A lone phenylalanine, set on a helix between an acidic cluster and a stretch of aliphatic side chains, is the only aromatic residue at this site on a bacterial response regulator. The binder is a nanobody, numbered sequentially rather than by an antibody scheme.

Target: MKRVLMIDDEKEFCMVVKQNLEMKGDYRVDIATDGKSGIAAALHHKPDLILLDIIMPGMGGFDVLRELKNKRETTSIPVIMLTAVGSEEAKEKALGLYDEDYVVKPVLLSDLDAKIRTVLSRRF

Starting nanobody: EVQLVESGGGLVQPGRSLTLSCAASGFTISSKAKGWYRQAPGKQRELVAAIATSDLLFADSVKGRFTISRDNAKNSIYLQMNSLRPEDTALYYCAALDADRERWYWGQGTQVTVSS

All structures and outcomes here are predictions, and none has been checked by experiment.

At the start, the nanobody's CDR2 covers that phenylalanine, F13, and pairs its backbone with target V107 and L109. CDR1 meets target E12, while CDR3 and the framework lie along the helix from K11 to M23. Each trial mutates the best design so far, called the baseline.

Problem: What does E102→D do in CDR3?

Solution: It ranks about the same, and the baseline stays. The shorter acid loses the salt bridge to target K11 but still rests against M15, which suggests that the bridge adds little.

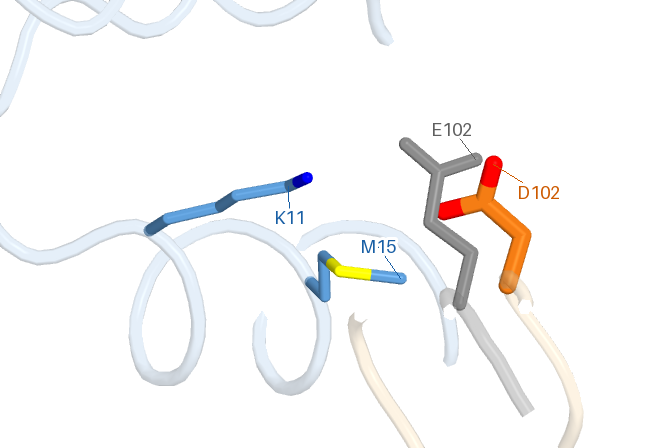
E102→D beside target K11 and M15, with the old side chain gray, the new one orange and target residues blue. These views use one predicted model apiece and draw its polar contacts as dashes; some don't hold up in repeat predictions, and the text doesn't count them.

Problem: How does A99→Y in CDR3 fare?

Solution: It ranks lower. Alanine sits against target E12, whereas the tyrosine variant cannot be placed reliably. The ring may be too bulky for this spot.

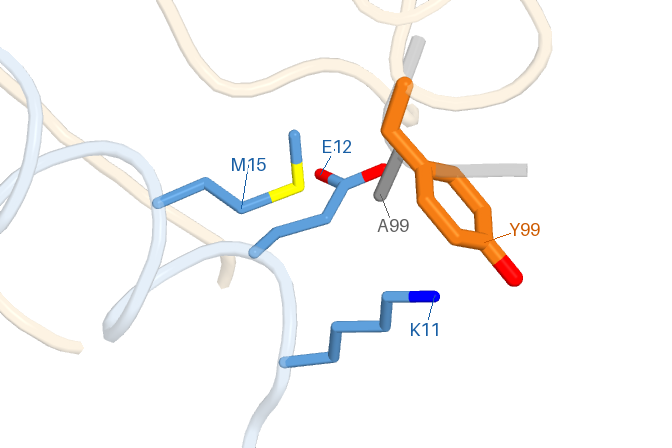
A99→Y with target K11, E12 and M15.

Problem: Does L57→I in CDR2 make a difference?

Solution: The ranking hardly moves, so leucine stays. Isoleucine keeps the hydrophobic contacts with target F13, V16 and L109 but loses V107, while binder Y37 gains a hydrogen bond to target Q19. The patch seems to tolerate different branching at the same size.

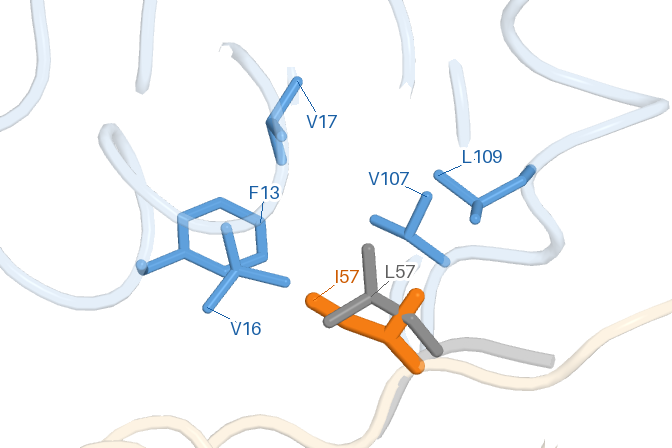
L57→I among target F13, V16, V17, V107 and L109.

Problem: What follows from S54→R in CDR2?

Solution: It is expected to enhance affinity and joins the baseline. Serine offers a hydrogen bond to target E10. Arginine lies against E10, makes a backbone hydrogen bond with it, and forms salt bridges with target D8, D9, E10 and D53. A long, positive side chain suits this acidic cluster, apparently enough to outweigh the nearby charge of target K105 and a lost contact between binder L57 and target F13.

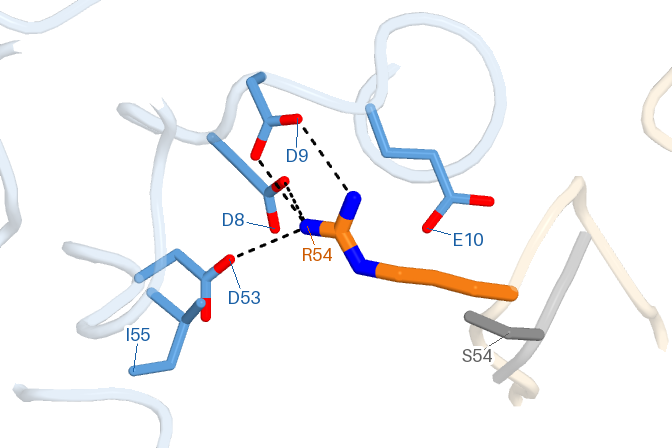
S54→R with target D8, D9, E10, D53 and I55.

Problem: Where does S31→G in CDR1 rank?

Solution: It ranks higher and is carried forward. Both residues only graze target E12, so direct contact does not explain the gain. Binder T53 adds a hydrogen bond to target E10, binder D60 trades its bond to target S110 for bonds to the backbone of L109 and S110, and binder L97 leaves target E12. Glycine's flexibility may let the loop settle differently.

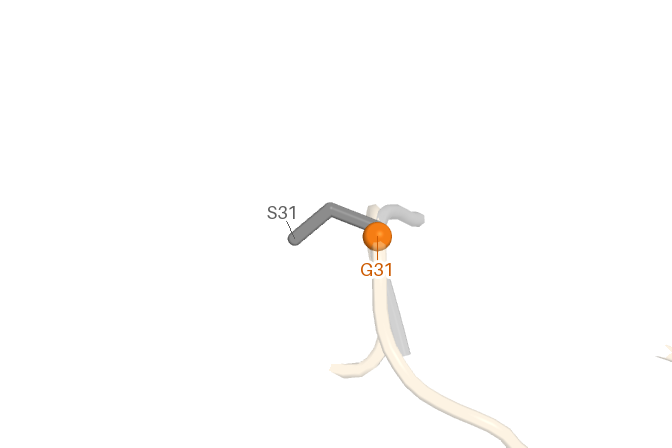
S31→G, with no target residue near enough to draw.

Problem: What happens with A33→R in CDR1?

Solution: The design ranks far lower. Alanine makes a backbone hydrogen bond with target E12, and with arginine no dependable pose emerges. So close an approach to the helix probably leaves no room for a long side chain, even one of complementary charge.

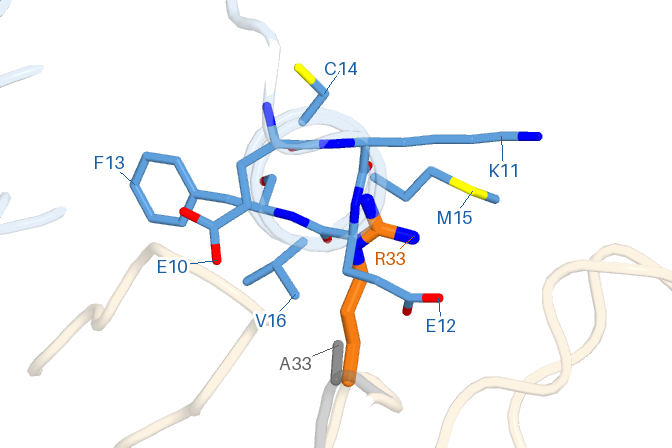
A33→R laid onto the earlier design's pose, with target residues E10 through V16.

Problem: How does A52→Y in CDR2 compare with the baseline?

Solution: It is expected to reduce affinity sharply. Tyrosine touches target E12 and F13 as alanine does, but binder T53 and R54 both lose backbone hydrogen bonds to target E10. The ring likely pushes the loop out of place, and new contacts elsewhere with target E12 and M23 do not compensate.

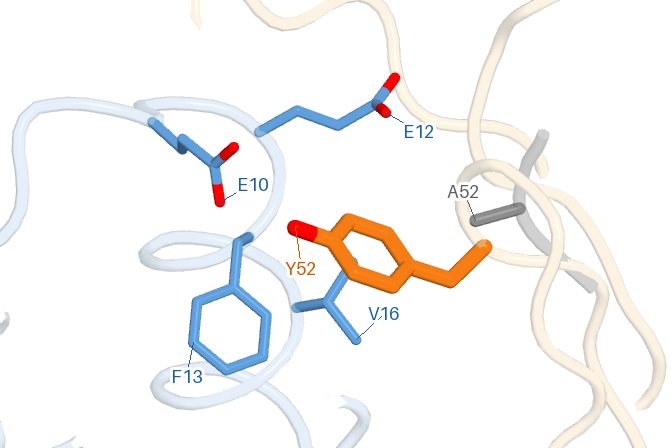
A52→Y with target E10, E12, F13 and V16, the old binder laid onto the new pose.

Problem: What is the effect of A99→L in CDR3?

Solution: It ranks lower. Alanine now only brushes the helix, while leucine presses on target K11 and E12. However, hydrogen bonds from binder A33, T53 and D60 to target E12, E10 and L109, respectively, disappear. As with tyrosine, bulk here seems to disturb the wider fit.

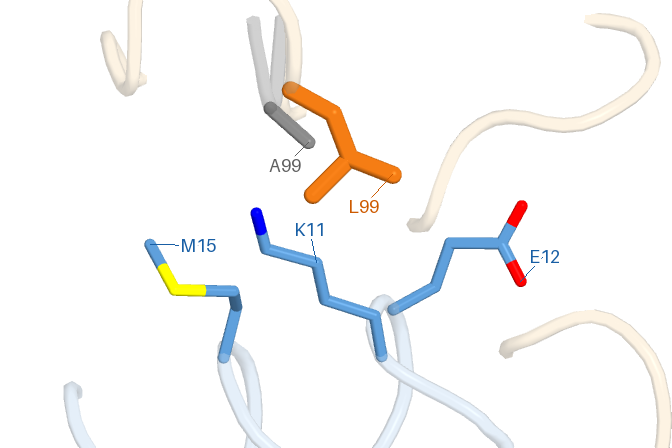
A99→L beside target K11, E12 and M15.

Problem: What about A52→E in CDR2?

Solution: This mutation ranks far lower and yields no trustworthy pose. It would put an acid where alanine nestles against target E12 and F13. Repulsion may contribute, but the tyrosine result suggests that size is a shared problem.

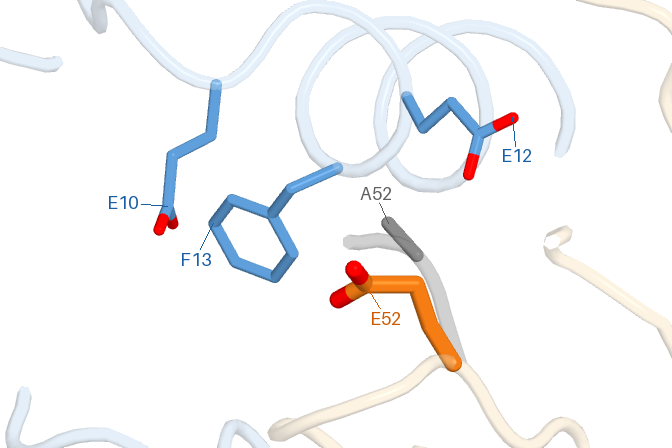
A52→E with target E10, E12 and F13.

Problem: How does the design respond to L57→W in CDR2?

Solution: A large loss of affinity is predicted. Leucine fits among target V16, N20, V107 and L109, while the placement of the tryptophan variant is uncertain. Since isoleucine is tolerated, the space appears to suit a medium hydrophobic side chain but not a double ring.

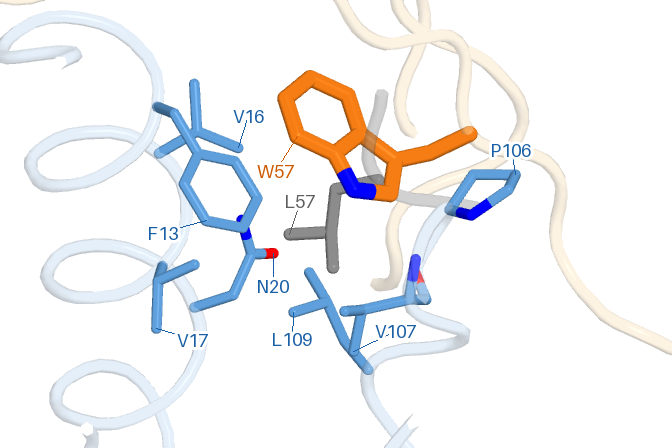
L57→W among target F13, V16, V17, N20, P106, V107 and L109.

Problem: Does K32→R in CDR1 move the ranking?

Solution: It comes out about level, and lysine is retained. Either residue makes only glancing contact with target E12, so exchanging one positive group for another changes little at the interface.

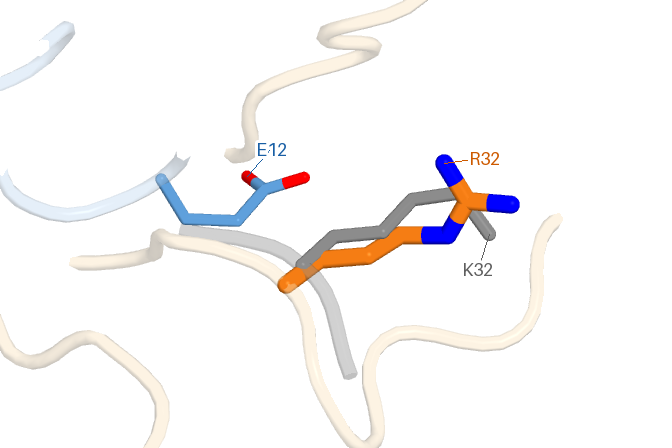
K32→R near target E12.

Problem: What comes of D98→N in CDR3?

Solution: Predicted affinity is essentially unchanged, and the baseline stands. Neither the acid nor the amide holds a lasting contact with the target, so this charge seems unimportant.

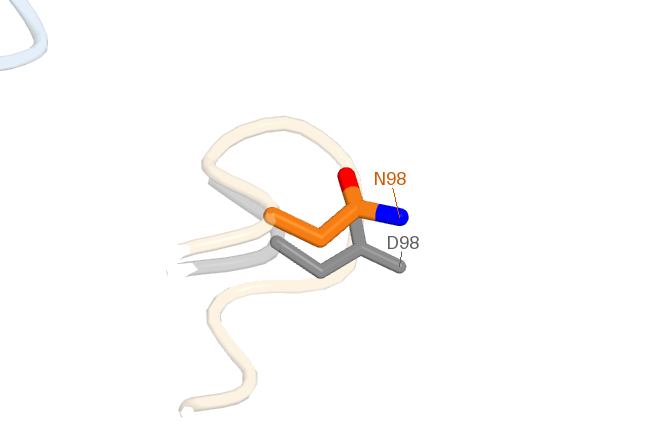
D98→N, with no target residue within drawing range.

Problem: Where does R54→K in CDR2 land?

Solution: It ranks lower, so arginine stays. Lysine keeps the packing and backbone hydrogen bond with target E10 but loses the salt bridges to D8, D9, E10 and D53. Positive charge alone appears insufficient: arginine's broad guanidinium group can engage several acids at once more readily than lysine's single amine.

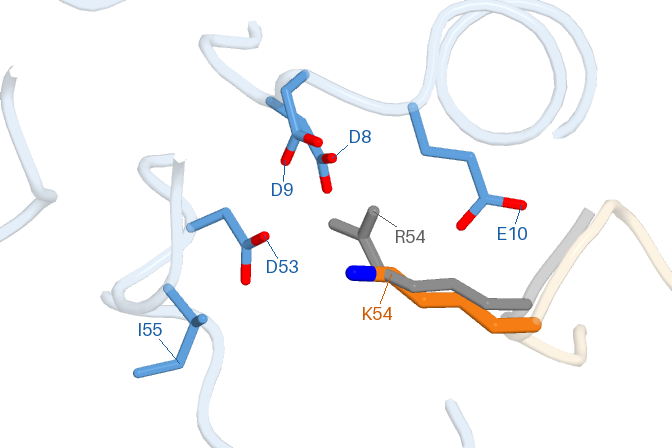
R54→K with target D8, D9, E10, D53 and I55.

Problem: How does A33→H in CDR1 turn out?

Solution: It ranks far below the baseline. Alanine's backbone hydrogen bond with target E12 gives way to a complex that cannot be modelled with confidence. Together with the arginine result, this points to a tight limit on size.

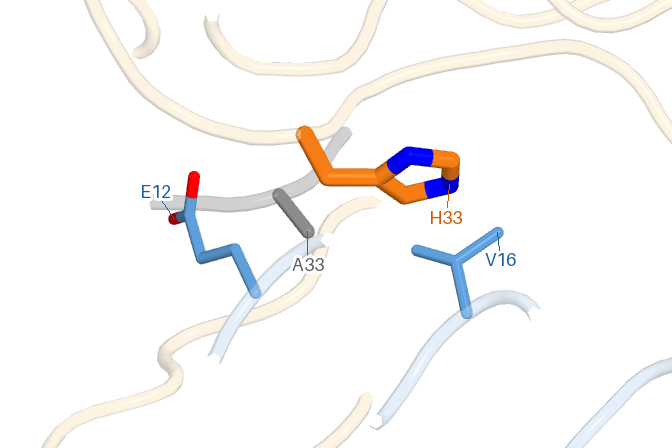
A33→H beside target E12 and V16.

Problem: What does L97→T change in CDR3?

Solution: It is expected to reduce affinity. Leucine leans on target M15, which the shorter, more polar threonine scarcely reaches. Binder D55 and D60 also lose hydrogen bonds to target E10 and L109, although binder A50 and A99 gain contacts along the helix. The methionine seems to prefer a longer hydrophobic partner.

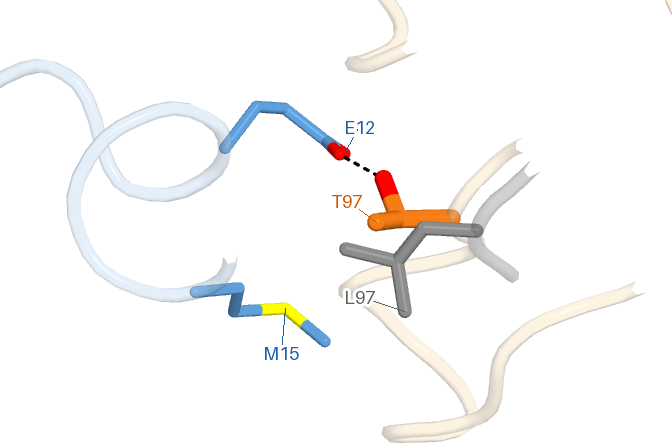
L97→T with target E12 and M15.

Problem: What is the outcome of K34→M in CDR1?

Solution: It ranks far higher and becomes the baseline. Neither residue touches the target consistently, and the only new contact is between binder T53 and target E12, too little to explain so large a gain. This position usually points into a nanobody's core, so methionine may support CDR1 better than a buried charge does.

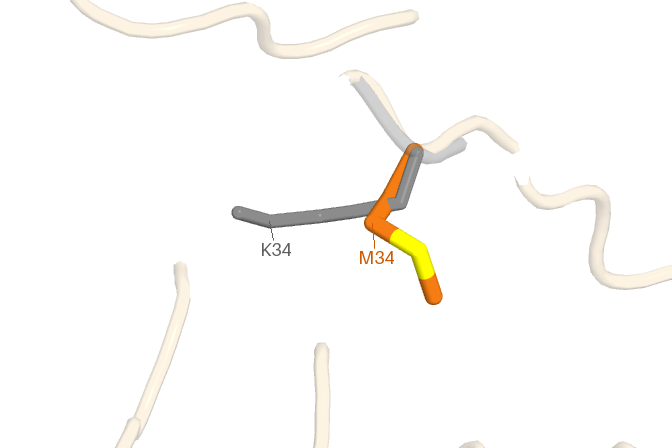
K34→M, with no target residue close enough to show.

The best design overall carries S31→G/K34→M/S54→R. It ranks far higher than the start, and its interface is predicted with confidence.

Final nanobody: EVQLVESGGGLVQPGRSLTLSCAASGFTISGKAMGWYRQAPGKQRELVAAIATRDLLFADSVKGRFTISRDNAKNSIYLQMNSLRPEDTALYYCAALDADRERWYWGQGTQVTVSS

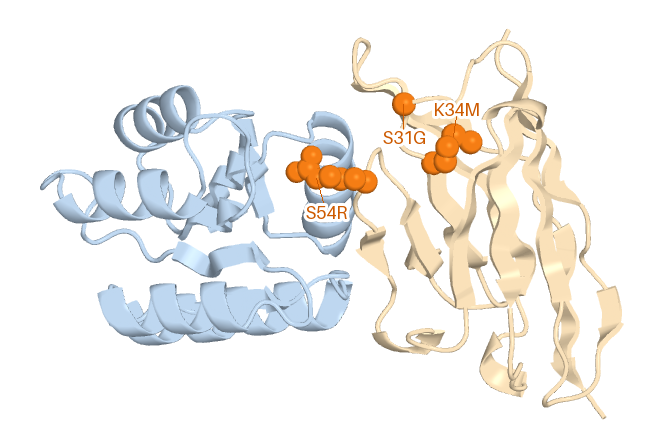
The whole final complex, with the target pale blue, the binder pale orange and the side chains that differ from the start as orange spheres.

For this target, the predictions favor an arginine at binder position 54, reaching the acidic cluster of target D8, D9, E10 and D53, with binder T53 hydrogen bonding to E10 alongside. They favor medium aliphatic side chains on the hydrophobic surfaces: leucine or isoleucine at 57 against target V16 and L109, and leucine at 97 against target M15. Within CDR1 they favor glycine at 31 and methionine at 34, probably for the shape of the loop.

The rest of the modelled interface comes from residues these trials leave untested. Binder F58 pairs its backbone with target V107 and L109, binder D60 bonds to the target backbone from L109 to D111, and binder Y37 and W104 bond to target N20 and Q19, respectively.

Conservative swaps at binder positions 32, 98 and 102 matter little. The changes to avoid are lysine at 54, tryptophan at 57, threonine at 97, and bulk in place of the alanines at 99 and especially 33 and 52, where small side chains appear to let the binder's backbone lie close to the target.